The target was Activator of Hsp90 ATPase homologue 1/2-like C-terminal domain-containing protein, from Candidatus Lokiarchaeota archaeon.

Target sequence: MPKIAGNIKIETNPEKIYNILTDGEQTVKWNPIVNEITVLEEHKYLLKSTIGDMTINKIESVKDVYIKWRMEQSDLHSMGYILEEKLPISKVELWVEFEDKKFKKQFKEAANLTLEGLKKYIDYIEAGGNILEYKKQ

Starting minibinder sequence: SIDYSGMDLEELEETLIAESQKYFAENYNEEEDEDENYEYDDDVSGFAHLPKLKRLRALRSAYFRTRDPSLLQAMADVLNAQ

The predicted pose of the binder on its target:
Amino acid sequence: MPKIAGNIKIETNPEKIYNILTDGEQTVKWNPIVNEITVLEEHKYLLKSTIGDMTINKIESVKDVYIKWRMEQSDLHSMGYILEEKLPISKVELWVEFEDKKFKKQFKEAANLTLEGLKKYIDYIEAGGNILEYKKQ
Amino acid sequence: SIDYSGMDLEELEETLIAESQKYFAENYNEEEDEDENYEYDDDVSGFAHLPKLKRLRALRSAYFRTRDPSLLQAMADVLNAQ
Repeated sequence: MPKIAGNIKIETNPEKIYNILTDGEQTVKWNPIVNEITVLEEHKYLLKSTIGDMTINKIESVKDVYIKWRMEQSDLHSMGYILEEKLPISKVELWVEFEDKKFKKQFKEAANLTLEGLKKYIDYIEAGGNILEYKKQ
Repeated sequence: SIDYSGMDLEELEETLIAESQKYFAENYNEEEDEDENYEYDDDVSGFAHLPKLKRLRALRSAYFRTRDPSLLQAMADVLNAQ
């Protein structure tokens, strides 16, 4: 099963990153590839995204360390975040597993946009920005 | 796989620190940059172990920072995963 990963450095602690990543309803505020999110059950969401509509389920997590999501009704099989503190920054890895190699370039670009969106959102918050005024671009 | 059941907290800590160190020694690549992106396929990639290695490293780092016993259990779960 094909797998890709991206990495980014963010000037904050893993707890803040983890709390944002696990708040599914907040995702639409910062993730440029997510257009809509609907809560189906605890830890289960329907996403409408630039890479397709899918159901996501949080299947594994350790607080402030990593999260794993399982996707349904998509060529995306699973994805996850790995957080590592390297003061004064945290390293964030986003890895993606998917069925068909032909989507590799598309999913790699989506992963990079997600990481860049996450960093921009957090950098805005760390600079004292008002979350209610944040506009993802 | 190691059976961690029956260990007290001190035994569990000592064992998991040692087992994680052994895993890093067997799987570490000094020339690999942690900031580098990677791509692999199980059929053609030599990097299939990186998610496990990175998860274990992140857990170990968090354990030394917090001393939260639940992180030792998470390390055990990762080490026993296929």

All structures and outcomes below were predicted rather than measured, and real binding may differ.

The first mutant combined Y38M and D41Y, and the modelled interface was about as good as that of the parent, the starting design. Binder Tyr38 had paired backbones with target Ala5 and hydrogen-bonded to Glu93; in a shifted pose, Met38 lay against the target's Ile4 to Gly6 and the helix bearing Lys108. Binder position 41 exchanged a salt bridge to target Lys101 for backbone pairing with Lys3. Neither substitution was kept.

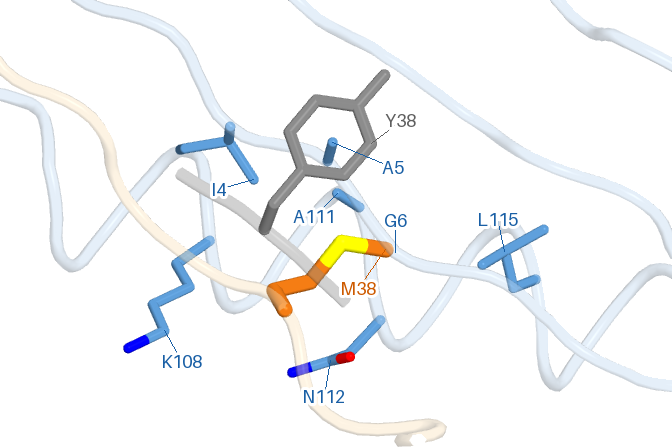
Y38M with the old binder laid onto the new pose, showing the old side chain in gray, the new in orange and target residues, including Ala5, Lys108 and Leu115, in blue. Each close-up shows one of several predicted models, with close polar atoms joined by dashes; the text counts only contacts that most of the models share.

R55Y left the modelled interface essentially level with the parent. In the binder's second helix, Arg55 had formed a salt bridge with target Glu60 and rested against Tyr66 and Ile82. Tyrosine kept the packing and hydrogen-bonded to target Trp95, perhaps offsetting the lost bridge. Arginine was retained.

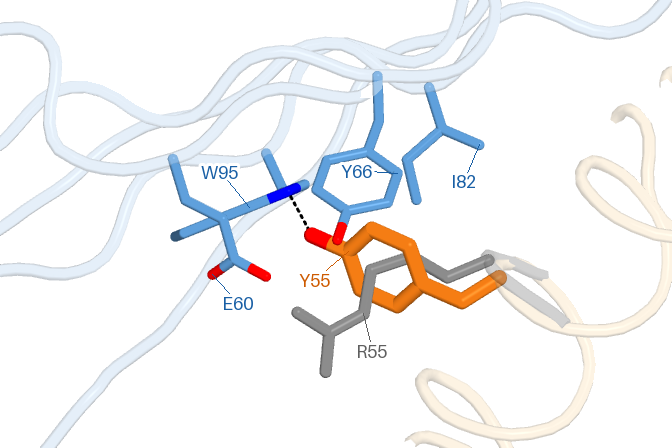
R55Y with target Glu60, Tyr66, Ile82 and Trp95.

With V44D, the modelled interface improved. Neither valine nor aspartate at this position in the binder's second helix touched the target consistently, so the contacts did not explain the gain. This mutant became the parent.

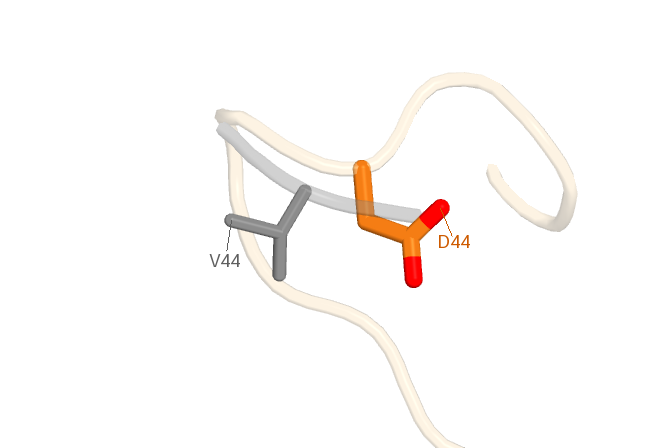
V44D, with no target residue close enough to be drawn.

P51Q improved the modelled interface greatly. Binder Pro51 had touched target Lys3, whereas Gln51 lay against Trp95 and hydrogen-bonded to it. Binder Phe47 now met Lys3, Asp44 formed a salt bridge with it, and Asp41 switched from target Lys101 to Lys104. Removing a proline, which cannot donate a backbone hydrogen bond, may also have helped the second helix settle against the target. The substitution was carried forward.

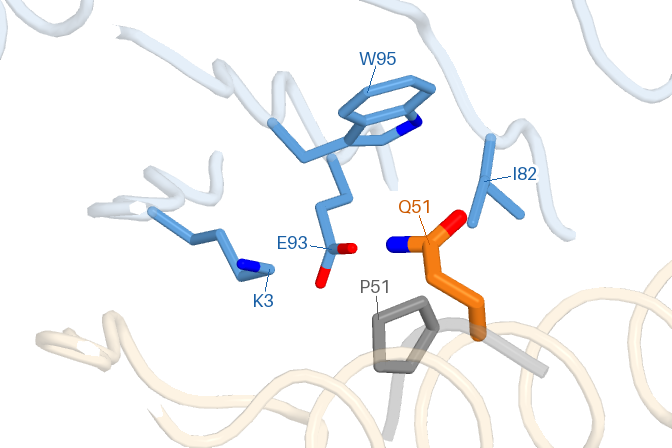
P51Q with target Lys3, Ile82, Glu93 and Trp95.

N37D and A62H together improved the modelled interface. In the loop before the binder's strand, Asp37 kept asparagine's hydrogen bond to the target Asn7 backbone, bonded further to that residue, and took over the salt bridge to target Lys108 from binder Glu39. In the second helix, Ala62 had only grazed target Val65, while His62 nestled against it and hydrogen-bonded to Asp64 and Glu85. Either substitution could have accounted for the gain, and both entered the parent.

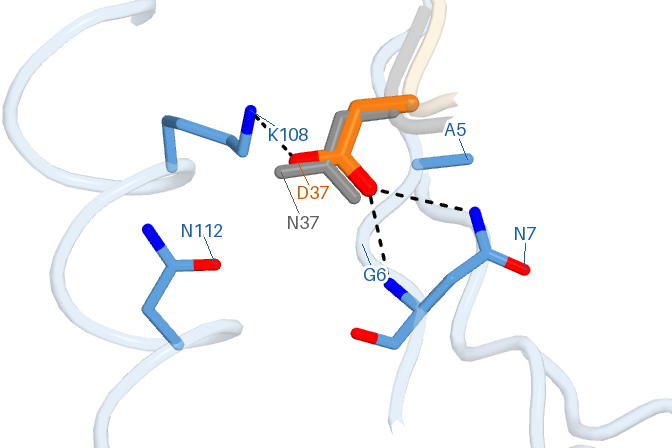
N37D with target Ala5, Gly6, Asn7, Lys108 and Asn112.

The R55I and S61R mutant made no appreciable difference to the modelled interface. Binder Ile55 gave up the bridge to target Glu60 but touched Ile82 as well as Tyr66. Where binder Ser61 had made only glancing contact, arginine formed a salt bridge with target Glu84 but also approached the like-charged Lys86. Gains and losses may have cancelled, and the parent stood.

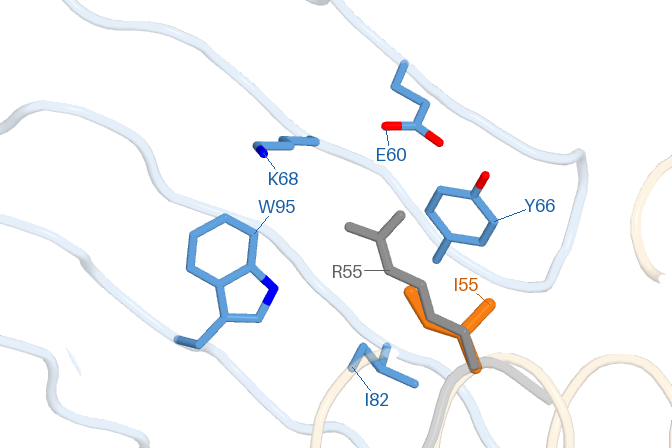
R55I with target Glu60, Tyr66, Lys68, Ile82 and Trp95.

When Y38E was paired with E39D, the modelled interface deteriorated. In the binder's strand, Glu38 preserved backbone pairing with target Ala5 but lost tyrosine's packing against Ala5 and Glu93 and its hydrogen bond to Glu93. Binder Asp39 lost contact with target Ile4, although it bridged to Lys108 as well as Lys104. The added charge pairing apparently did not make up for the losses, and both substitutions were dropped.

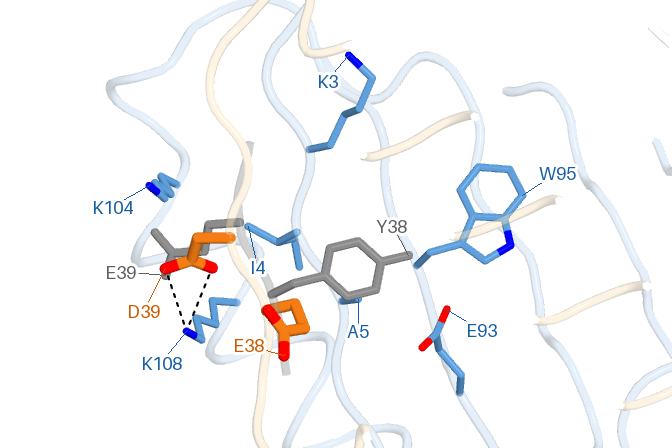
Y38E and E39D with target residues including Ile4, Ala5, Glu93, Lys104 and Lys108.

A58Y with L59V gave a modelled interface comparable to the parent's. Binder Tyr58 extended alanine's contact with target Glu84 to Ile82 and Leu83 and hydrogen-bonded to Glu84. Shortening binder Leu59 to valine kept target Val65 in reach but released Val62 and Tyr66. Packing gained at one position may have balanced that lost at the next; the pair was not adopted.

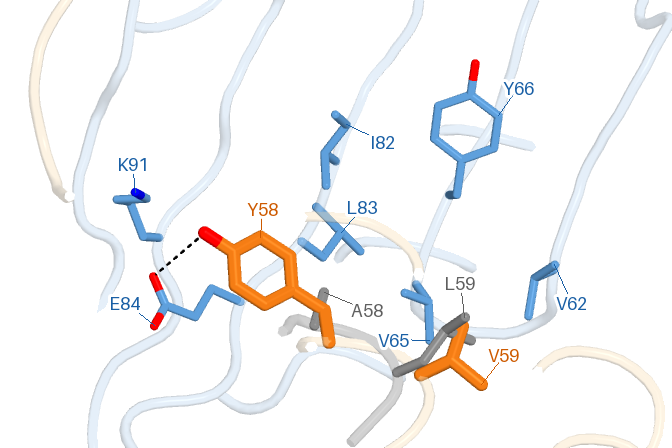
A58Y and L59V with target residues including Val62, Val65, Tyr66, Ile82 and Glu84.

Y38E alone caused the modelled interface to deteriorate. Backbone pairing with target Ala5 survived, but tyrosine's packing and hydrogen bond were gone, and the new carboxylate sat near the like-charged target Glu93. This substitution could therefore have sufficed for the earlier decline with E39D. The parent kept Tyr38.

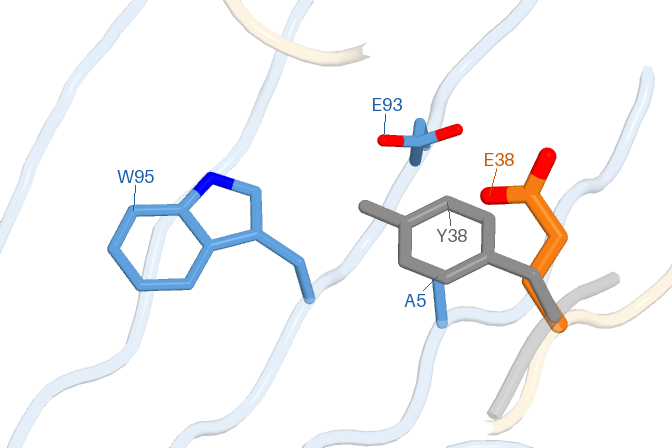
Y38E with target Ala5, Glu93 and Trp95.

The modelled interface was much the same after D42E. Both acidic side chains in this binder loop merely brushed target Met1, so the extra length seemed to offer little. Binder Glu34 lost its bridges to target Lys86 and Lys91 without evident cost. The parent was unchanged.

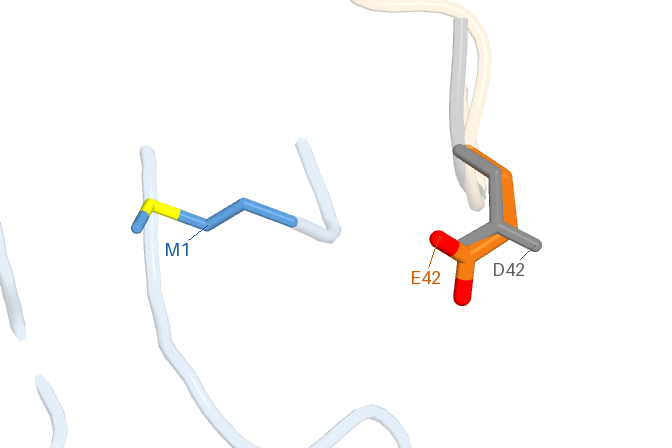
D42E with target Met1.

Combining Q51I and R55I made the modelled interface deteriorate. Binder Ile51 kept glutamine's contact with target Trp95 and added Ile82, while Ile55 again traded the Glu60 bridge for contact with Ile82. Because R55I had been tolerated alongside S61R, losing the polar Gln51 was a plausible cause, though it was not tested alone. Both substitutions were discarded.

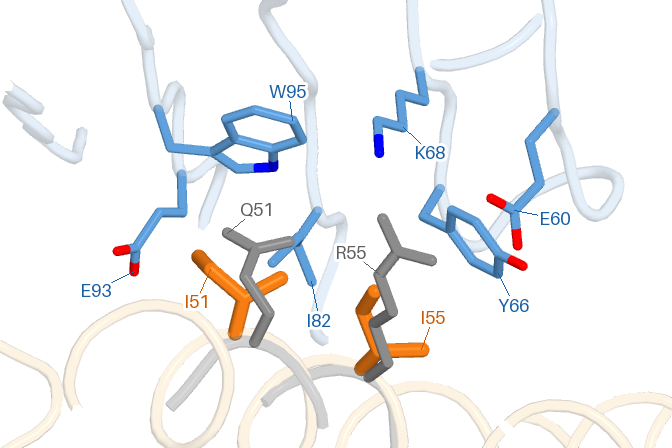
Q51I and R55I with target residues including Glu60, Tyr66, Ile82, Glu93 and Trp95.

R57Y had no clear effect on the modelled interface. Tyrosine in the binder's second helix still leaned on target Glu84 but could not form arginine's salt bridge, suggesting that this charge pair was dispensable. The substitution was not carried forward.

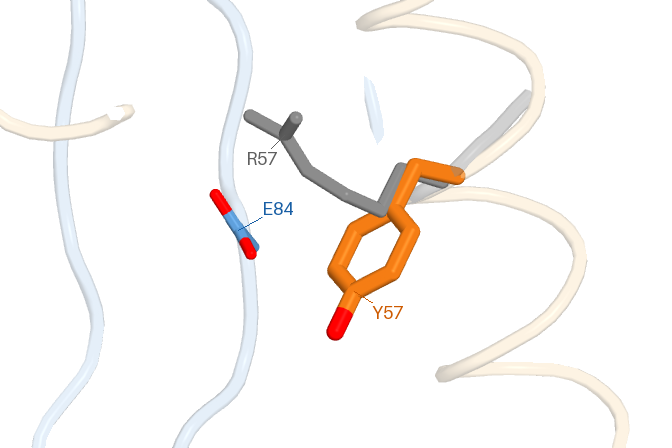
R57Y with target Glu84.

Under Y38Q, the modelled interface deteriorated. Binder Gln38 retained only the backbone pairing with target Ala5, losing tyrosine's packing and its hydrogen bond to Glu93. Since glutamine is neutral, repulsion was unlikely to be the whole explanation for Y38E; both results pointed to the lost side-chain contacts. Tyr38 remained.

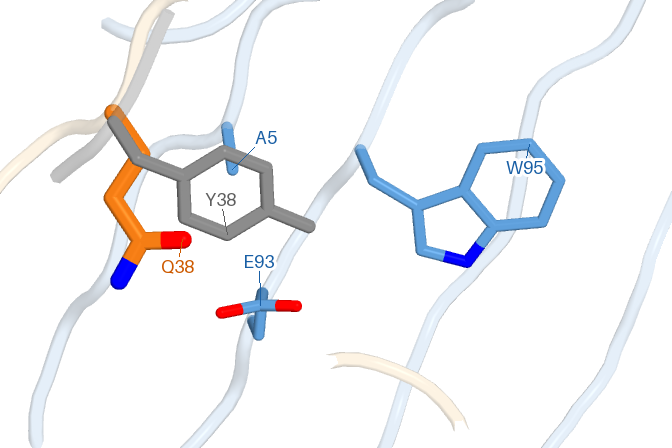
Y38Q with target Ala5, Glu93 and Trp95.

The mutant carrying D35I and Y40R showed a deterioration in the modelled interface. Binder loop residue Asp35 had bridged target Lys9 and Lys91, whereas isoleucine found no lasting partner. In the binder's strand, Arg40 kept backbone pairing with target Lys3 but lost tyrosine's packing against it. Either loss could have been responsible, and the parent was retained.

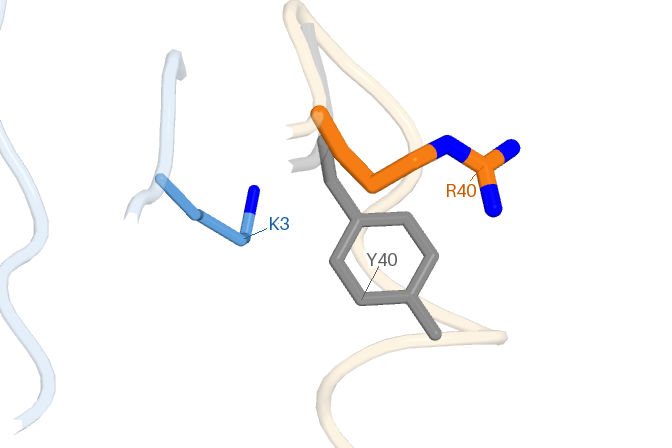
Y40R with target Lys3.

With D37Y and Y40V, the modelled interface deteriorated. Binder Tyr37 lay against target Ile4, Ala5 and Lys108 but lacked aspartate's hydrogen bonding to Asn7 and its bridge to Lys108. Binder Val40 preserved both pairing and packing with target Lys3, making position 37 the likelier, though unproven, cause. Neither substitution was kept.

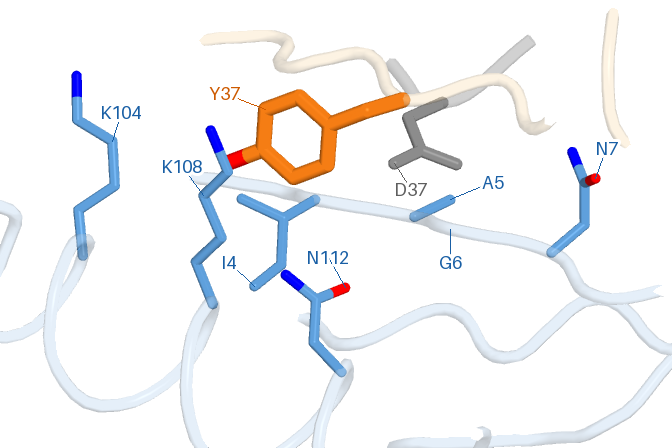
D37Y with target residues including Ile4, Ala5, Asn7 and Lys108.

D37K led the modelled interface to deteriorate. Binder Lys37 only skimmed target Ala5 to Asn7 and Asn112, forfeiting the Asn7 hydrogen bonding and the Lys108 bridge. Binder Glu39 regained its bridge to Lys108, evidently without compensating. As with tyrosine, the loss of a short hydrogen-bond acceptor probably mattered, and Asp37 was retained.

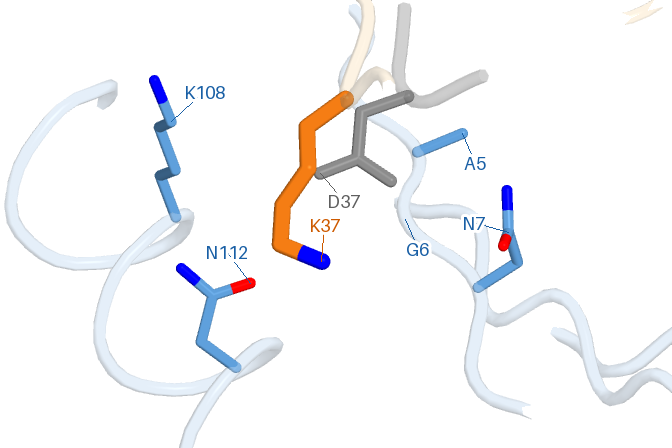
D37K with target Ala5, Gly6, Asn7, Lys108 and Asn112.

The best design overall carried N37D, V44D, P51Q and A62H. Its modelled interface was confidently predicted and greatly improved over that of the starting design.

Final sequence: SIDYSGMDLEELEETLIAESQKYFAENYNEEEDEDEDYEYDDDDSGFAHLQKLKRLRALRSHYFRTRDPSLLQAMADVLNAQ

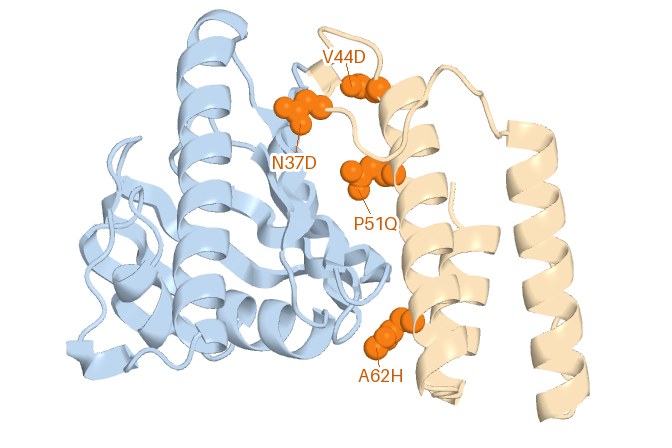
The final complex, with the target in pale blue, the binder in pale orange and side chains that differ from the start as orange spheres.

The predictions favored a binder strand paired with target Lys3 and Ala5, preceded by an acidic loop facing the target's lysines. Position 37 was best served by aspartate, which engaged target Asn7 and Lys108, and position 38 by tyrosine, which covered Ala5 and bonded to Glu93. Methionine at 38 was tolerated only in a shifted pose alongside D41Y. Binder Asp35 and Tyr40 appeared worth keeping, although neither was changed alone.

In the binder's second helix, the predictions favored glutamine over proline at 51, beside target Trp95, and aspartate over valine at 44. Histidine at 62, near target Asp64 and Glu85, was favored in combination with Asp37. Positions 55 and 57 tolerated tyrosine in place of their salt bridges, and added bulk at 58 or 61 brought no net gain in the pairs tried. The predictions argued against lysine at 37, glutamate or glutamine at 38, and the combinations D35I with Y40R, D37Y with Y40V, and Q51I with R55I.